User: The target is the toxin Doc, from Actinomycetes, possibly just one domain of it. Where does my antibody Fv sit on it?
Target sequence: MHYLTLPQLLNLAERLGAAEVRDYGLLDSALARPQSSVFGQDAYPDVWQKAAALMESLARNHALVDGNKRLSWYATWVFLHLNGHPLDADFDVDEAEAFVLDVCQGALDVPKIAAQLPRFAR
Starting Fv: VH: QVQLVESGGGVVQPGRSLRLSCAASGFTYDLAEMHWVRQAPGKGLEWVAIISFLSFEKYYADSVKGRFTISRDNSKNTLHLQMNSLRAEDTAIYYCARFVVIYLPGENDDDVYVWGQGTTVTVSS VL: QSVLTQPPSVSEAPRQRVTISCSGSSSNIGYNSVNWYQQFPGKAPKLLIYYNNERPSGVSDRFSGSKSGTSASLAISGLQSEDEAYYYCAAFDSSLYGDVFGGGTKLTVL

Co-folded model of the target and the binder:
Amino acid sequence: MHYLTLPQLLNLAERLGAAEVRDYGLLDSALARPQSSVFGQDAYPDVWQKAAALMESLARNHALVDGNKRLSWYATWVFLHLNGHPLDADFDVDEAEAFVLDVCQGALDVPKIAAQLPRFAR
Amino acid sequence: QVQLVESGGGVVQPGRSLRLSCAASGFTYDLAEMHWVRQAPGKGLEWVAIISFLSFEKYYADSVKGRFTISRDNSKNTLHLQMNSLRAEDTAIYYCARFVVIYLPGENDDDVYVWGQGTTVTVSS
Amino acid sequence: QSVLTQPPSVSEAPRQRVTISCSGSSSNIGYNSVNWYQQFPGKAPKLLIYYNNERPSGVSDRFSGSKSGTSASLAISGLQSEDEAYYYCAAFDSSLYGDVFGGGTKLTVL
Repeated sequence: MHYLTLPQLLNLAERLGAAEVRDYGLLDSALARPQSSVFGQDAYPDVWQKAAALMESLARNHALVDGNKRLSWYATWVFLHLNGHPLDADFDVDEAEAFVLDVCQGALDVPKIAAQLPRFAR
Repeated sequence: QVQLVESGGGVVQPGRSLRLSCAASGFTYDLAEMHWVRQAPGKGLEWVAIISFLSFEKYYADSVKGRFTISRDNSKNTLHLQMNSLRAEDTAIYYCARFVVIYLPGENDDDVYVWGQGTTVTVSS
Repeated sequence: QSVLTQPPSVSEAPRQRVTISCSGSSSNIGYNSVNWYQQFPGKAPKLLIYYNNERPSGVSDRFSGSKSGTSASLAISGLQSEDEAYYYCAAFDSSLYGDVFGGGTKLTVL
């Protein structure tokens, strides 16, 4: 399992034009979440739940001044690419926007985000 | 080994069009941000266009907006630059470049930003 | 006119140290990381420094980069004749939504 690091995440934010960070600790927290454990067991046991945890945290923690939605989408798919699940080049952009908005508004919890992410995969 | 090979350059009259291509190999093309950068004779480097990896977002230098279109075909690992309404000031060597979106500070990876050898475009009457 | 400002040329004796400056603004170097490229005549550019001060594998530790405020610097120690080249700085510019380059600096080893 390949996890994103803070330098990788900051570089991605820079390329998205979203380099202004409000709180680096919130970025660190989002990056740590996929690796967390509960009672000695992996809290997010599969790649889709790990990606969903990352996405939820980045979308909702407001670590950047601007661009949190974009970062949540791109960072999630960079994570999934690195772990063998590339984004479909022909994904439905309108569905993706609606999905990301639902995540940002707290309308989807981690299991529901995880169930929907494969819809965009190749 | 990362490799980028440009083609499609040539000599054309002002107002005409050219289409440049870049064949890419030796890396995960889908994760790459792809660039066109040009260098006029005896001049420095000038960024022309960028296409992002996941959303295919496209960004252009002001000097080429509305005339040039960047595109990529991820199934064939090719990058294109459609150049319309060419002007004398577009005369340059055009480089294809690949930027690894997830480059890591301190990692031993000389493939972080790779340039092709360039293809020459000459716009003259 | 290049967006980032570099001296047009610098020169120094072999085995000495030289620095090349790169001056920008808050929308580019201020917020964003700086890359440096080396270009020999008739050749494509090659990445020398990325993320302000990181070296790709295969780049000598004689090359180092730094950034302060809206300015960046490339330092080359132990100058060798094979270091004669053009050196360009670059950074993403948040107001232009694209990369910007310096005008390039020609290094001559005396």

Model: It covers a mostly helical site. With each chain numbered sequentially, the target presents a polar stretch, including Gln8, Asn11, Glu14, Arg15 and Glu20, beside a hydrophobic patch around Leu12, Trp73, Tyr74, Trp77 and Val78. All structures and changes in binding here are predictions, not measurements.

User: What does heavy-chain F53L + Y103S with light-chain F92Y do?

Model: Computed binding barely moves, so the start remains the running best. In CDR-H2, the smaller Leu53 keeps target Leu12 and Tyr74 but loses Val78. Heavy-chain position 103 stays marginal, and light-chain Tyr92 rests on target Gly17 as the phenylalanine does.

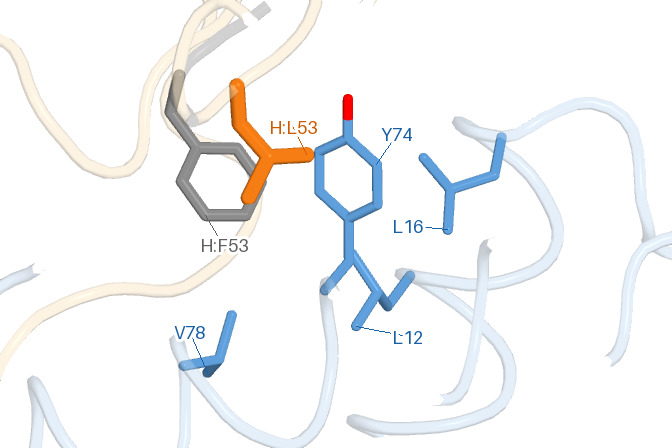
Heavy-chain F53L near target Leu12, Tyr74 and Val78, with the old side chain gray, the new one orange and target residues blue. Here and below, any dashes link polar atoms that lie close in one sampled model; the text follows the consensus of the predictions, so the two can differ.

User: And light-chain N32R + F92Y?

Model: Computed binding goes down sharply. Asn32 in CDR-L1 packs against target Glu14, whereas arginine only grazes the area. Tyr92 shifts to target Arg15, and light-chain Tyr31 loses target Glu20. Since the previous variant tolerates F92Y, the long, charged arginine is the likelier culprit.

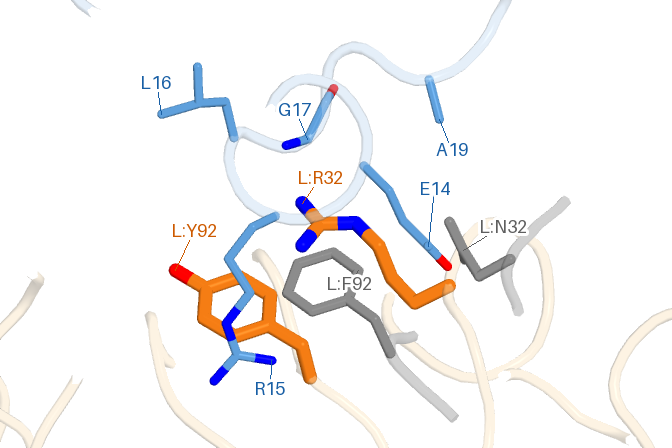
Light-chain N32R + F92Y beside target Glu14, Arg15 and Gly17.

User: How about heavy-chain F53L + Y103I?

Model: This pair is predicted to strengthen binding and becomes the running best. In CDR-H3, Tyr103 only brushes target Gln8, but Ile103 hydrogen-bonds to it through its backbone, perhaps because the branched side chain favors a suitable loop shape. Leu53 keeps just target Leu12, while heavy-chain Leu31 gains target Val78 and Leu82.

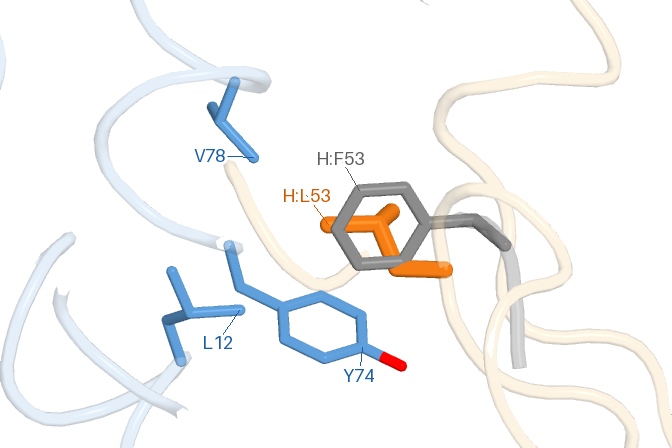
Heavy-chain F53L with target Leu12, Tyr74 and Val78.

User: What happens with light-chain N32I + S33T + Y51V?

Model: Computed binding drops steeply. Ile32 packs on target Glu14, but Thr33 keeps only one of serine's hydrogen bonds to it, losing the backbone one. Val51 cannot reach target Asn11 as tyrosine does, and light-chain Tyr31 trades its bond to target Glu20 for one to Ala19. These losses probably outweigh the new contacts.

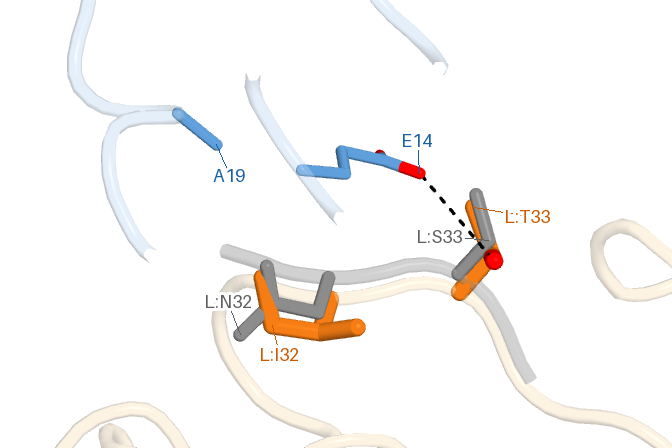
Light-chain N32I + S33T next to target Glu14 and Ala19.

User: What about heavy-chain F56I + V112L with light-chain F92R?

Model: Computed binding goes up, and all three swaps enter the running best. Ile56 in CDR-H2 keeps target Tyr74 and Phe91 and exchanges Trp73 for Leu87, while neighboring Glu57 gains a hydrogen bond to Tyr74. In CDR-L3, Arg92 gives up target Gly17 but bonds to the backbone of Arg15, despite their like charges. Leu112 has no lasting contact. No swap can take sole credit.

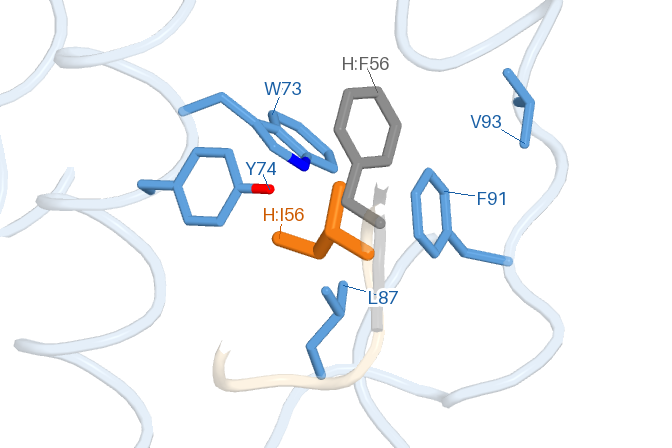
Heavy-chain F56I among target Trp73, Tyr74, Leu87 and Phe91.

User: And heavy-chain Y29S + S52T?

Model: The pair is predicted to strengthen binding, so both swaps join the running best. Position 29 stays off the target, and Thr52 packs and hydrogen-bonds with target Tyr74 just as serine does. Heavy-chain Ile56 adds target Trp73. Threonine's methyl may steady the loop, but the contacts leave the gain largely unexplained.

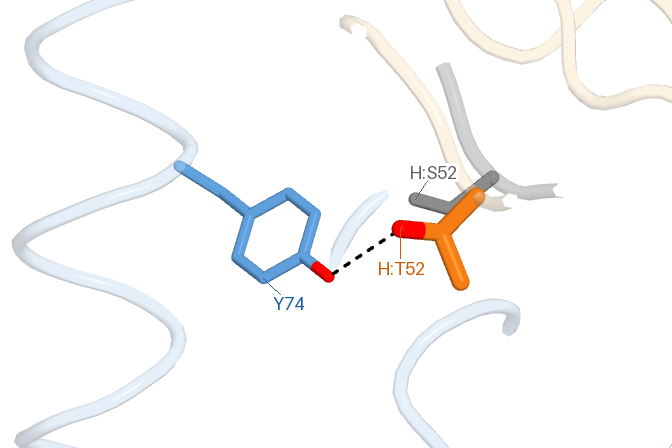
Heavy-chain S52T beside target Tyr74.

User: What comes of heavy-chain E33R + I56G with light-chain Y31F?

Model: Computed binding falls heavily, and no reliable pose emerges. In the running best, Glu33 in CDR-H1 forms a salt bridge with target Arg15, which arginine would presumably repel. Glycine would strip away Ile56's packing, and Phe31 lacks the hydroxyl for bonding to target Glu20.

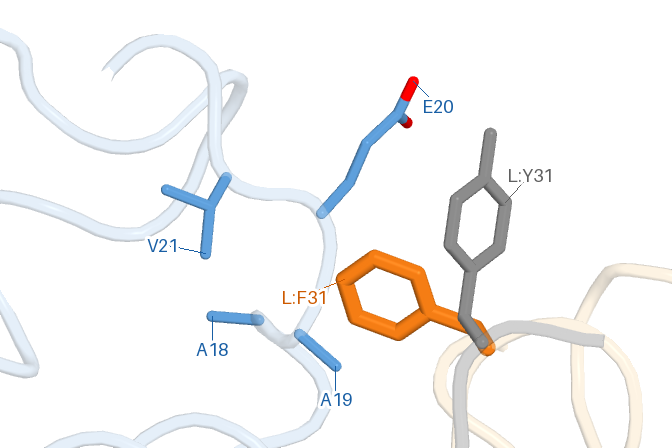
Light-chain Y31F, laid onto the running best's pose, near target Ala19 and Glu20.

User: How does light-chain G30E + Y31F + R92F fare?

Model: Computed binding is about level, leaving the running best in place. Position 30 stays clear of the target. Phe31 still packs on target Glu20, and Phe92 replaces the bond to Arg15's backbone with packing on Arg15 and Gly17. Both lost hydrogen bonds look dispensable, which points to the heavy-chain swaps in the previous variant.

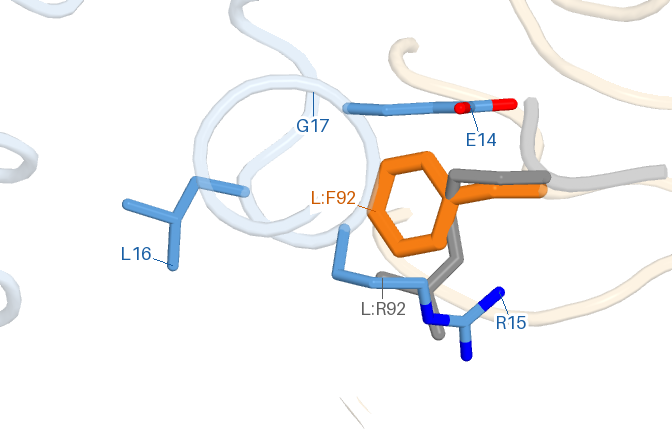
Light-chain R92F by target Arg15 and Gly17.

User: And heavy-chain I56F + I102Q?

Model: They are predicted to weaken binding greatly. Ile102 in CDR-H3 packs on target Gln8 and Val78, while polar glutamine merely skims Gln8. The pose shifts, Phe56 leaves the hydrophobic patch, and heavy-chain Leu31, Leu53 and Leu54 all lose packing. Phe56 sits on that patch in earlier designs, so Gln102 may drive the shift.

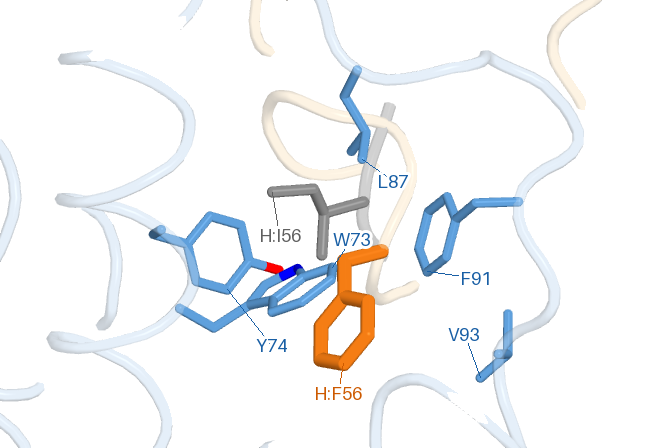
Heavy-chain I56F with target Trp73, Tyr74, Phe91 and Val93.

User: What about heavy-chain L53F + I56V with light-chain R92G?

Model: Computed binding goes down a long way. Val56, one carbon shorter, holds none of isoleucine's contacts. Phe53 exchanges target Tyr74 for Leu12, and heavy-chain Thr52 loses Tyr74 too. Gly92 hardly meets target Arg15. The loosened grip around Tyr74 is a plausible cause.

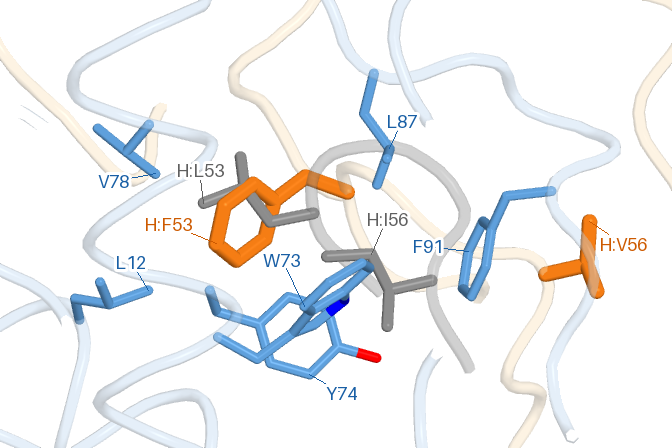
Heavy-chain L53F + I56V around target Leu12, Tyr74, Val78 and Phe91.

User: And heavy-chain I102N with light-chain S94N?

Model: A large loss in computed binding follows. Asn102 gives up isoleucine's packing on target Gln8 and Val78, and its neighbors Val101 and Leu104 lose their holds on target Asn11 and Leu82. Light-chain Asn94 only grazes target Gly17, where serine packs. As with glutamine, a polar residue at 102 seems ill suited, though neither swap appears alone.

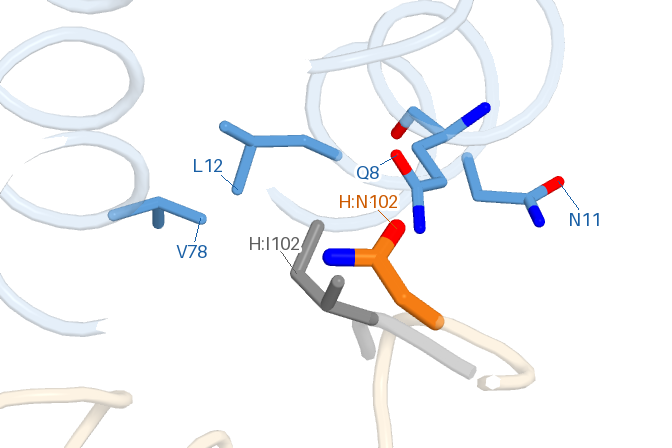
Heavy-chain I102N near target Gln8, Asn11 and Val78.

User: What does heavy-chain L53I + I56L with light-chain R92K give?

Model: Computed binding is essentially unchanged, and the running best stays. Leu56 covers the same target residues as isoleucine, Lys92 reproduces arginine's contacts with target Arg15, and Ile53 keeps Tyr74 while losing Val78. Similar size and chemistry appear sufficient here.

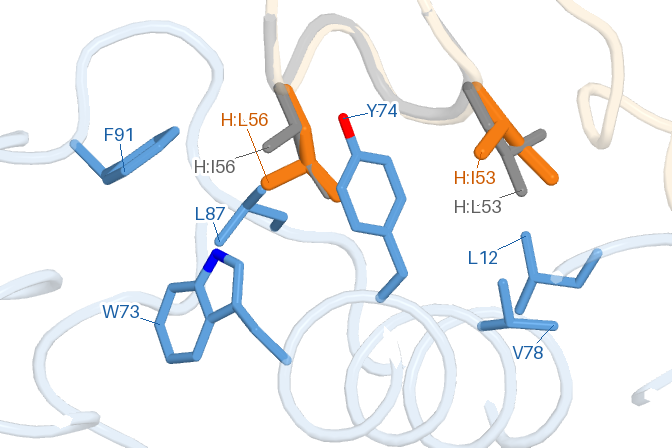
Heavy-chain L53I + I56L against target Trp73, Tyr74, Leu87 and Phe91.

User: How about heavy-chain T52S + I56F + I103Y?

Model: Restoring these starting residues is predicted to weaken binding markedly. Ser52 still bonds to target Tyr74, but Phe56 trades Leu87 for Val93, Tyr103 loses the backbone bond to Gln8, and heavy-chain Leu53 slips off Val78. This supports the replaced residues as a group, without ranking them.

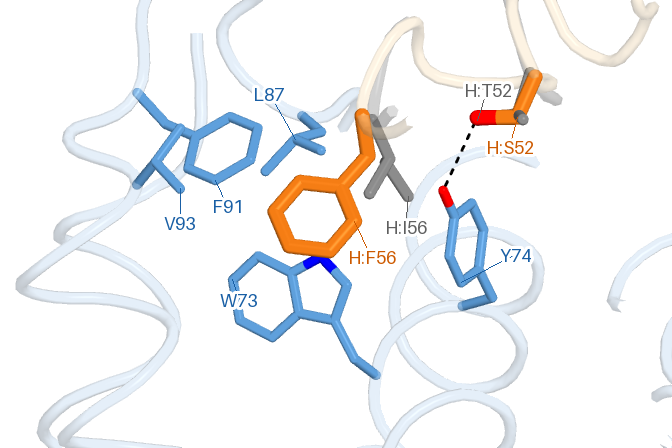
Heavy-chain T52S + I56F beside target Tyr74, Leu87, Phe91 and Val93.

User: And heavy-chain E33M + L53F + L54K?

Model: Computed binding plunges, with no trustworthy pose. Methionine cannot keep Glu33's salt bridge to target Arg15, and lysine would put a charge where Leu54 packs on target Trp77, Val78 and His81. Either could be responsible, and the bulkier Phe53 may contribute.

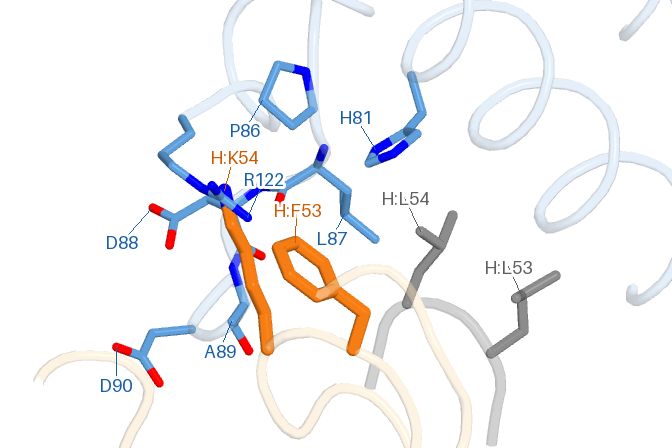
Heavy-chain L53F + L54K, laid onto the running best's pose, near target His81 and Leu87.

User: Which design is best overall?

Model: It carries heavy-chain Y29S + S52T + F53L + F56I + Y103I + V112L and light-chain F92R. Its computed binding is far above the start's, and the interface is confidently predicted.
Final Fv: VH: QVQLVESGGGVVQPGRSLRLSCAASGFTSDLAEMHWVRQAPGKGLEWVAIITLLSIEKYYADSVKGRFTISRDNSKNTLHLQMNSLRAEDTAIYYCARFVVIILPGENDDDLYVWGQGTTVTVSS VL: QSVLTQPPSVSEAPRQRVTISCSGSSSNIGYNSVNWYQQFPGKAPKLLIYYNNERPSGVSDRFSGSKSGTSASLAISGLQSEDEAYYYCAARDSSLYGDVFGGGTKLTVL

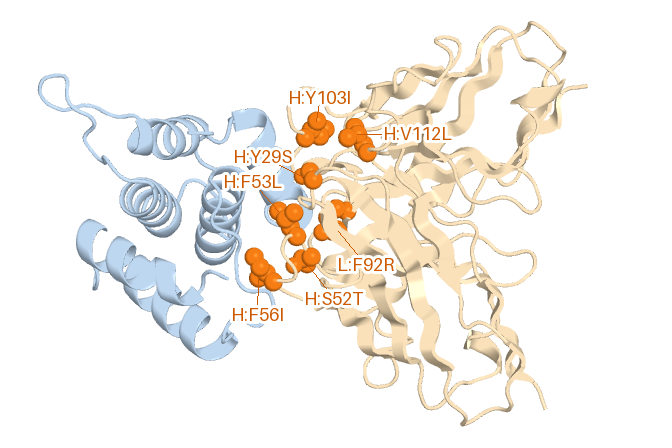
The final complex, with the target pale blue, the binder pale orange and side chains that differ from the start as orange spheres.

User: So what does this target want from a binder?

Model: The predictions favor aliphatic heavy-chain residues on the hydrophobic patch: leucine or isoleucine at 53 and 56, Leu54 against target Trp77, and Ile102 against Val78. Ile103 accompanies a backbone bond to target Gln8, and Thr52 offers a small hydroxyl-bearing side chain to Tyr74.

They also favor keeping the polar partners: heavy-chain Glu33 and light-chain Asp99 for target Arg15, heavy-chain Glu57 and Tyr59 for Arg70, and light-chain Asn32, Ser33 and Tyr51 for Glu14 and Asn11. Light-chain 31 accepts tyrosine or phenylalanine, and 92 accepts arginine, lysine or phenylalanine.

With the caution that every variant combines swaps, the predictions argue against losing the acid at heavy-chain 33, shrinking heavy-chain 56, putting polar or charged residues at heavy-chain 54 or 102, and disturbing the light-chain residues around target Glu14.